Researcher: The site on this target, a YbaB/EbfC DNA-binding family protein from Micromonosporaceae, mixes greasy helical surfaces with arginines and tyrosine hydroxyls. How does a nanobody cover the former while satisfying the latter?

The target sequence is MGKLDRYFEDVARIRAEGVSTNGWVTVAREHDGDIEVDIRPGMLRRCDPDQVATEIRTALFAAVADHRRQYRQLRIDYFGSPLGVEPFTPFELEHGGMQEP

The starting nanobody is QVQLVESGGGLVQAGGSLRLSCAASGFTGRTLMLAWFRRAPGKEREFVAAINDGDGTTYYTDSVKGRFTISRDHAKNTVSLQMNSLRPEDTAVYYCAREVFVYSLSSFGPQIYWGQGTRVTVSA

Modeller: Everything I say about binding is estimated from computed structures and has not been tested experimentally. Numbering runs sequentially along each chain, not by an antibody scheme. Initially, the binder's CDR3 lies against target Val64, His67 and Tyr71, while CDR1 and the framework help surround target Phe8. Each mutant is compared with the template, the best design so far.

Researcher: Should I expect D55L with F101H to leave binding intact, or change it?

Modeller: Change it, for the worse, by prediction. Binder Asp55 in CDR2 only grazes target Leu83, while Phe101 in CDR3 rests against target Arg68, Tyr71 and Val85. The mutant has no reliable pose. A smaller, more polar histidine may cover that patch poorly, but either replacement could be responsible.

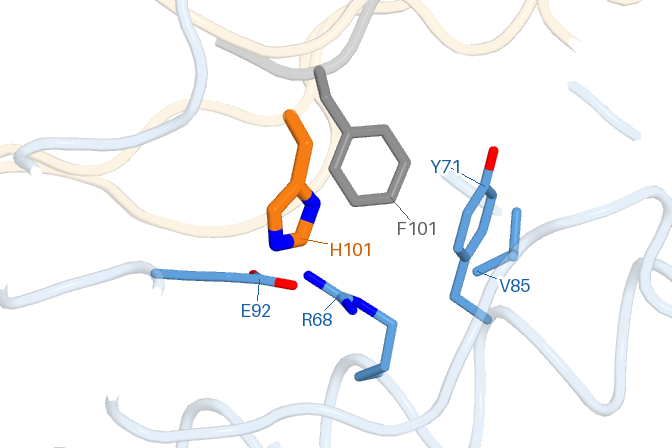
F101H beside target Arg68, Tyr71 and Val85, with the old side chain gray, the new one orange and target residues blue. Each close-up shows one of several predicted models, with close polar atoms joined by dashes; a bond that most other predictions lack is treated as absent in the text.

Researcher: How does P110L change affinity?

Modeller: It is predicted to lower it. Pro110 in CDR3 sits against target Val11, His67 and Tyr71. Losing proline's rigid ring might loosen the loop in this template, though leucine's contacts are uncertain.

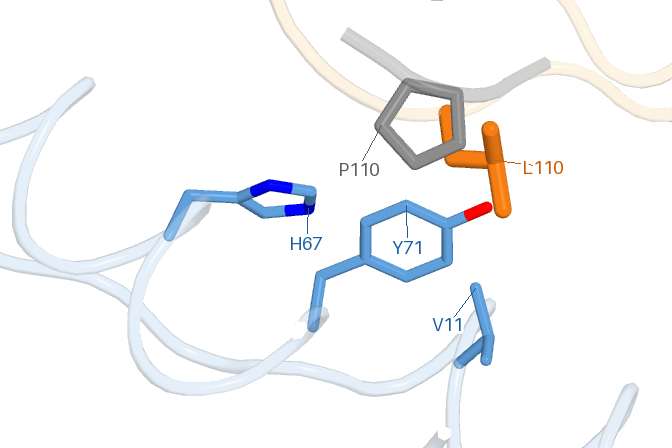
P110L beside target Val11, His67 and Tyr71.

Researcher: Does I112D reduce affinity?

Modeller: Yes, modelled affinity decreases. Ile112 in CDR3 touches target Phe8. The mutant cannot be placed reliably, but a carboxylate would plausibly resist giving up water beside that ring.

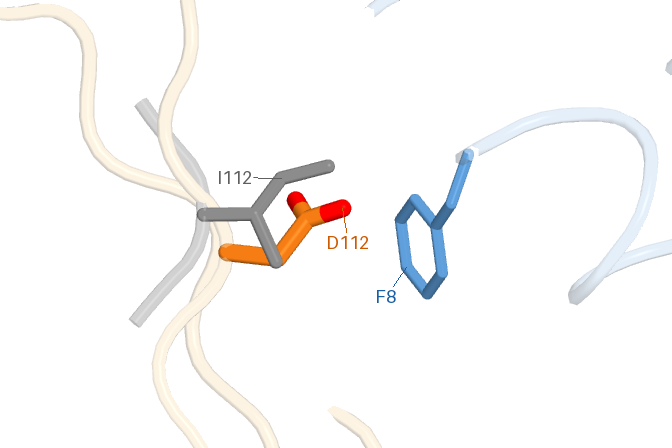
I112D beside target Phe8.

Researcher: Is E99W something I'd regret ordering?

Modeller: Probably; predicted binding gets far worse. Glu99 in CDR3 hydrogen-bonds to target Tyr7 and Tyr71 and forms a salt bridge with Arg75. Bulky, neutral tryptophan presumably cannot sustain that network, and no dependable pose emerges.

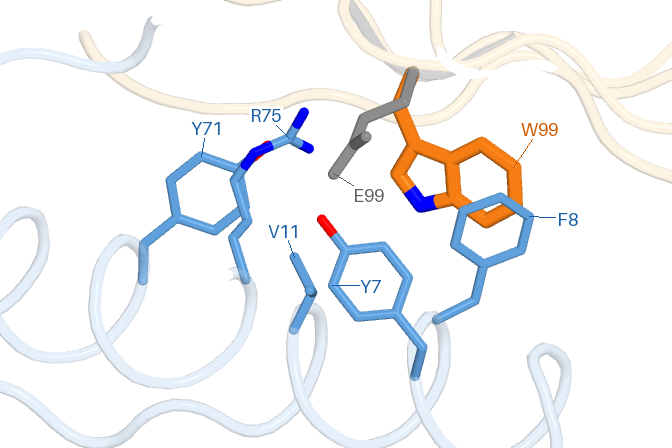
E99W, laid onto the template's pose, among target Tyr7, Tyr71 and Arg75.

Researcher: Rate L32Y with P110L as positive, negative, or null for affinity.

Modeller: Strongly positive in the predictions, so this becomes the template. Tyr32 in CDR1 keeps leucine's contacts with target Tyr71 and Val85. Binder Leu110 retains target Val11 and Tyr71, leaves His67, and gains a backbone hydrogen bond to Arg29. Binder Asn52 also gains a hydrogen bond to target Arg75. Since P110L alone hurts, tyrosine's broader ring may settle an arrangement that accommodates leucine, although L32Y's effect alone is unknown.

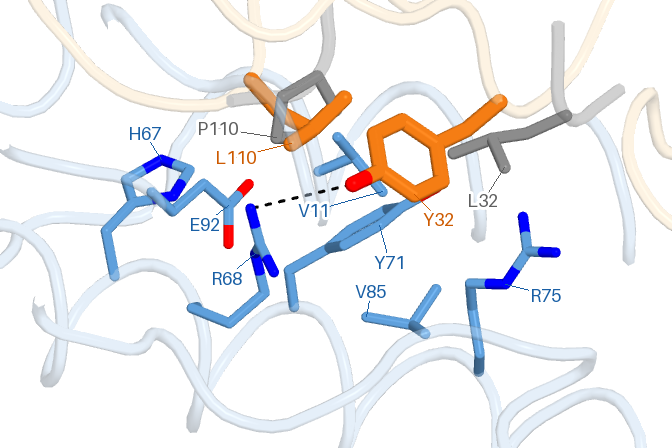
P110L and L32Y among target Val11, His67, Tyr71 and Val85.

Researcher: Will M33N, F101P, Y103L and L110P let the binder engage more strongly?

Modeller: No, much less strongly, as modelled, with no trustworthy pose. In the template, binder Met33 covers target Phe8 and Phe79, binder Phe101 now meets target Val64, Phe88 and Gly97, and binder Tyr103 touches target Leu93 and Gly96. Polar asparagine and two lost aromatic rings could erode that cover, while the prolines may distort CDR3.

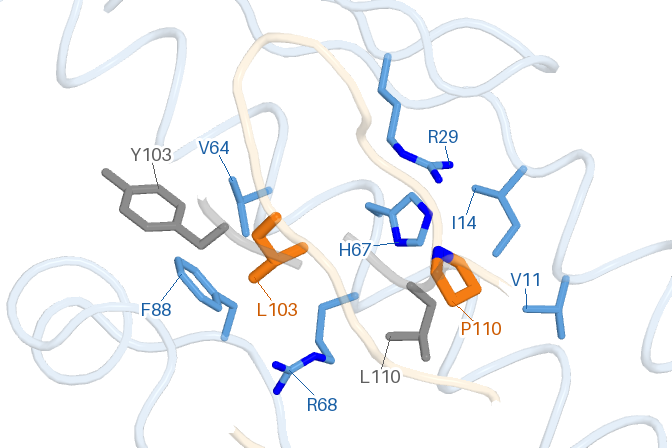
Y103L and L110P, laid onto the template's pose, near target Val11, Arg29, Val64 and Phe88.

Researcher: Should I expect Y59D, E99L, S107L and G109A to leave binding intact?

Modeller: No, expect it to become far worse. Binder Tyr59 rests on target Phe79, while binder Ser107 and Gly109 make only glancing contacts. The new geometry is unresolved. Leucine cannot supply binder Glu99's polar bonds, a plausible cause, but the other replacements may contribute.

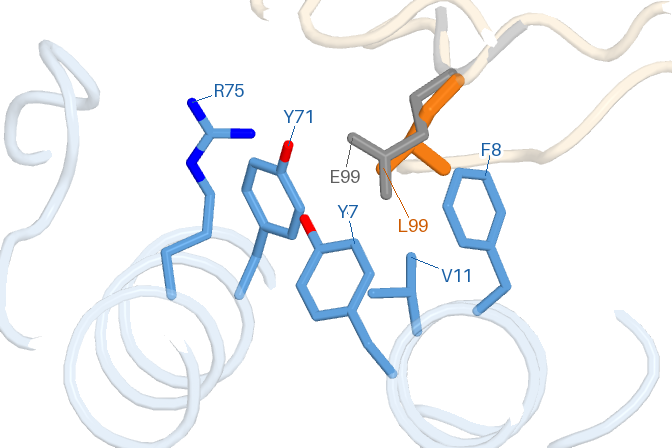
E99L, laid onto the template's pose, among target Tyr7, Tyr71 and Arg75.

Researcher: How do R30S, Y103L, S107G and L110P change affinity?

Modeller: They lower computed affinity sharply. Binder position 30 trades a hydrogen bond with target Gln99 for one with the Gly96 backbone. In CDR3, Leu103 finds no steady partner, Gly107 stays peripheral, and Pro110, lacking an amide hydrogen, loses the bond to target Arg29. The pose shifts and binder Met33 leaves target Phe8 and Phe79, so the damage appears distributed.

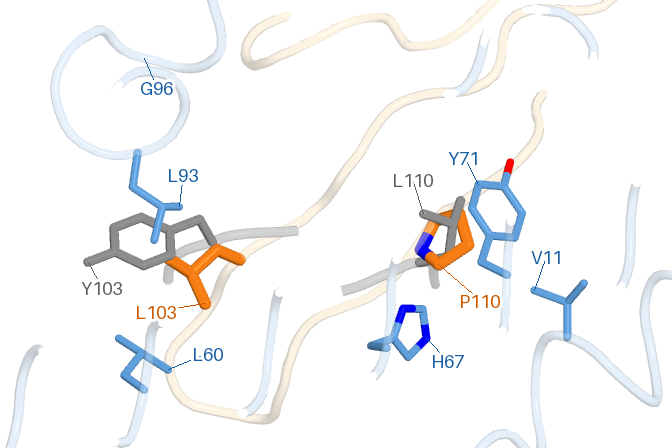
L110P and Y103L near target Val11, Tyr71, Leu93 and Gly96.

Researcher: Does Y103N with I112P reduce affinity?

Modeller: Yes, predicted affinity falls greatly. Binder Asn103 keeps target Leu93 but loses Gly96. Binder Ile112 spans target Phe8, Val11 and Ala12 in this template, whereas proline reaches only Phe8. The binder also shifts, pulling its Tyr32 off target Tyr71. Both smaller side chains may supply too little nonpolar surface.

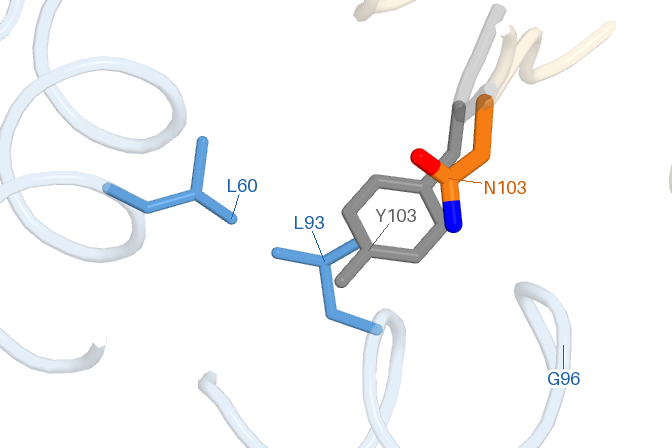
Y103N near target Leu60, Leu93 and Gly96.

Researcher: Would I regret ordering M33L, G54S, F101W and S106D together?

Modeller: No, predicted binding improves, and all four carry forward. Binder Leu33 covers target Tyr7 and Phe8, giving up Phe79. Ser54 in CDR2 adds a hydrogen bond to the target's Leu83 backbone, where glycine had no steady contact. Binder Trp101 lies along target His67, Arg68 and Tyr71, while binder Asp106 merely brushes target Ile35. The larger ring and new bond could both help.

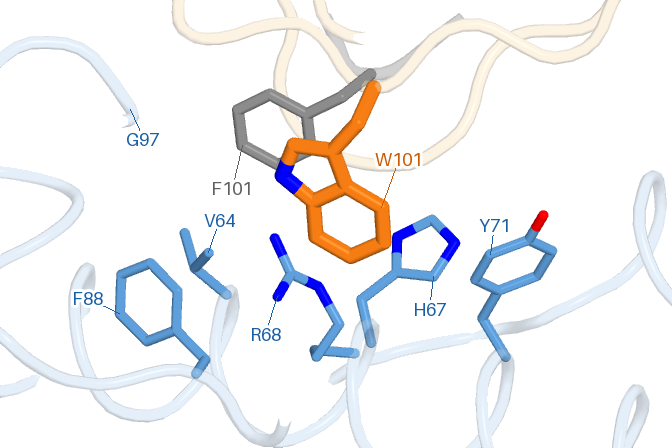
F101W among target Val64, His67, Arg68, Tyr71 and Phe88.

Researcher: Rate Q111F as positive, negative, or null.

Modeller: Positive, by prediction, and it joins the template. Gln111 in CDR3 hydrogen-bonds to target Arg29; phenylalanine instead lies against Arg29 and Gly33. Binder Ser107 also gains a hydrogen bond to that glycine's backbone. Arginine's flat, charged group suits aromatic rings, which may outweigh a bond that water can replace.

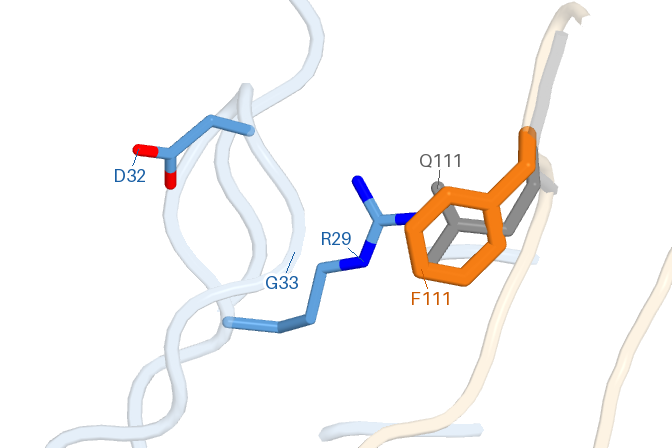
Q111F beside target Arg29, Asp32 and Gly33.

Researcher: Will W101F let the binder engage more strongly?

Modeller: No, far less strongly in the model. Phenylalanine keeps target His67 but loses Arg68 and Tyr71, and binder Leu110 loses its bond to target Arg29. This single reversal suggests that tryptophan's broad indole supports the surrounding interface in this template.

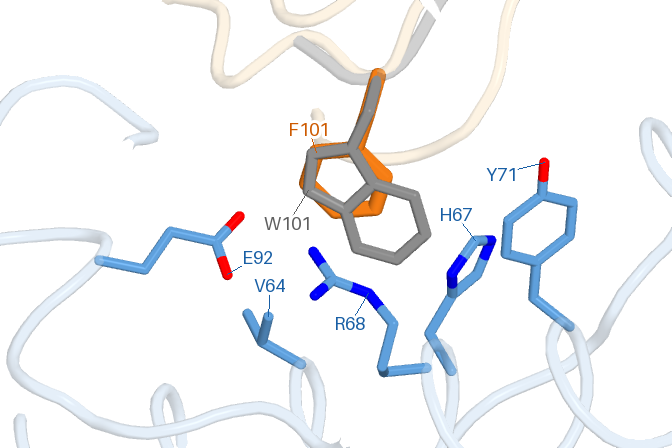
W101F beside target His67, Arg68 and Tyr71.

Researcher: Should I expect Y32Q, Y59V, F108M and L110F to change binding?

Modeller: Yes, expect a large change for the worse. Binder Phe108 occupies a mostly nonpolar pocket of target Arg29, Ile35, Leu60, Ala63 and Val64. The mutant removes that ring and both tyrosines, and enlarges binder position 110. Lost packing or crowding could be responsible; without a credible pose, I cannot separate them.

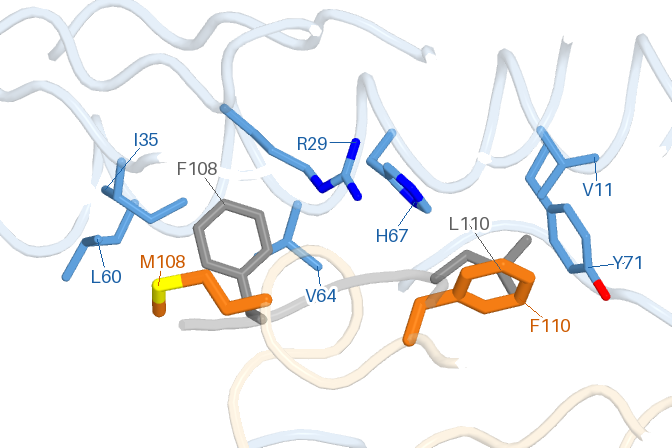
F108M and L110F among target Val11, Arg29, Ile35, Leu60 and Val64.

Researcher: How do Y32L, E99I, W101N and S107Q change affinity?

Modeller: They are predicted to lower it greatly, leaving the pose uncertain. Binder Tyr32, Glu99 and Trp101 all touch target Tyr71, so replacing them together probably dismantles both the packing and the polar bonds around it. Glutamine may also be too long to reproduce serine's bond to target Gly33.

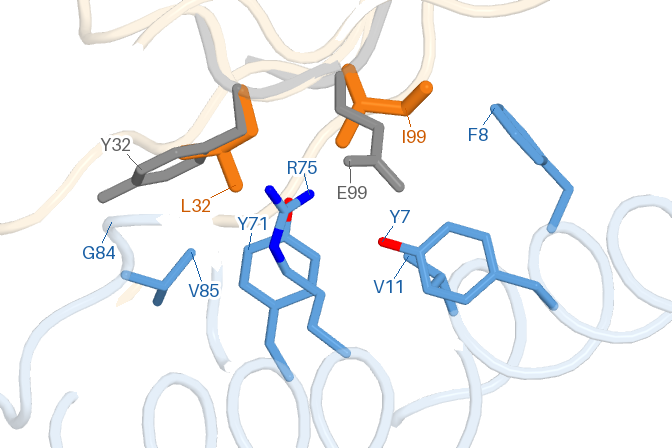
E99I and Y32L, laid onto the template's pose, near target Tyr7, Tyr71, Arg75 and Val85.

Researcher: Does F108M alone reduce affinity?

Modeller: Yes, computed affinity decreases. Methionine keeps the backbone bond to target Arg29 and touches Val64 and Leu93, but loses Ile35, Leu60 and Ala63. A slender, flexible chain apparently fills this pocket less well than a ring.

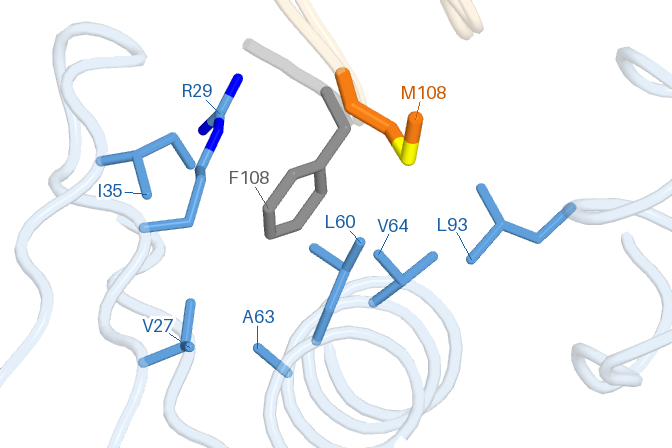
F108M among target Ile35, Leu60, Ala63, Val64 and Leu93.

Researcher: Is Y32L with L110P something I'd regret ordering?

Modeller: Probably; modelled binding gets far worse. Binder Leu32 keeps target Tyr71 but loses Val85, and binder Pro110 regains target His67 but forfeits the Arg29 bond. Neighbouring Phe111 also leaves target Arg29 and Gly33, suggesting that the replaced pair helps position this stretch of CDR3.

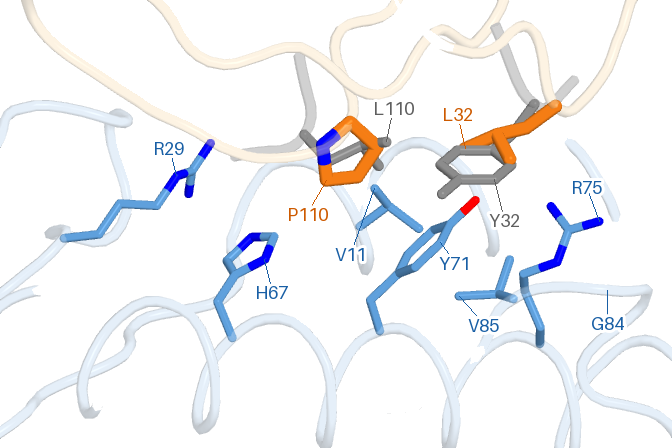
L110P and Y32L among target Val11, Arg29, His67, Tyr71 and Val85.

Researcher: Which design is best overall?

Modeller: The one carrying L32Y, M33L, G54S, F101W, S106D, P110L and Q111F. It has a confidently modelled interface and is predicted to bind far better than the start.

Its sequence is QVQLVESGGGLVQAGGSLRLSCAASGFTGRTYLLAWFRRAPGKEREFVAAINDSDGTTYYTDSVKGRFTISRDHAKNTVSLQMNSLRPEDTAVYYCAREVWVYSLDSFGLFIYWGQGTRVTVSA

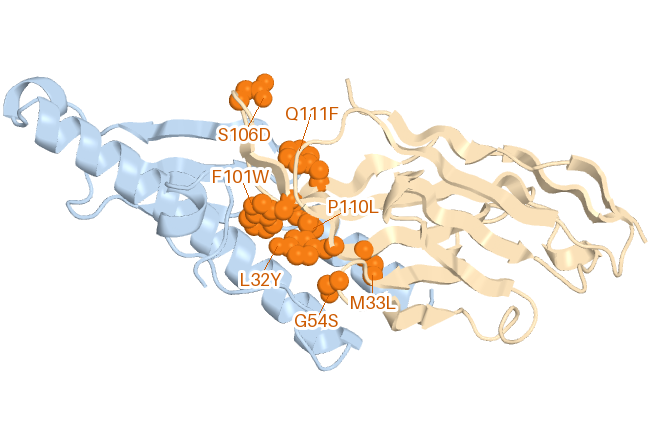
The final complex, with the target pale blue, the binder pale orange and side chains differing from the start as orange spheres.

Researcher: What does this target want from a binder?

Modeller: The predictions favor a polar anchor surrounded by broad nonpolar contacts. Binder Glu99 supplies the carboxylate for target Tyr7, Tyr71 and Arg75. In CDR3, they favor Trp101 against the target's His67 to Tyr71 stretch, Phe108 in the pocket around target Ile35 and Leu60, Phe111 against target Arg29, and Ile112 over target Phe8. Binder Tyr32 and Leu110 are best kept together. They argue against aspartate at binder position 112, smaller side chains at 101 or 108, and losing the carboxylate at 99. Mutants that add CDR3 prolines or replace binder Tyr103 also fare poorly, though those replacements always come with others.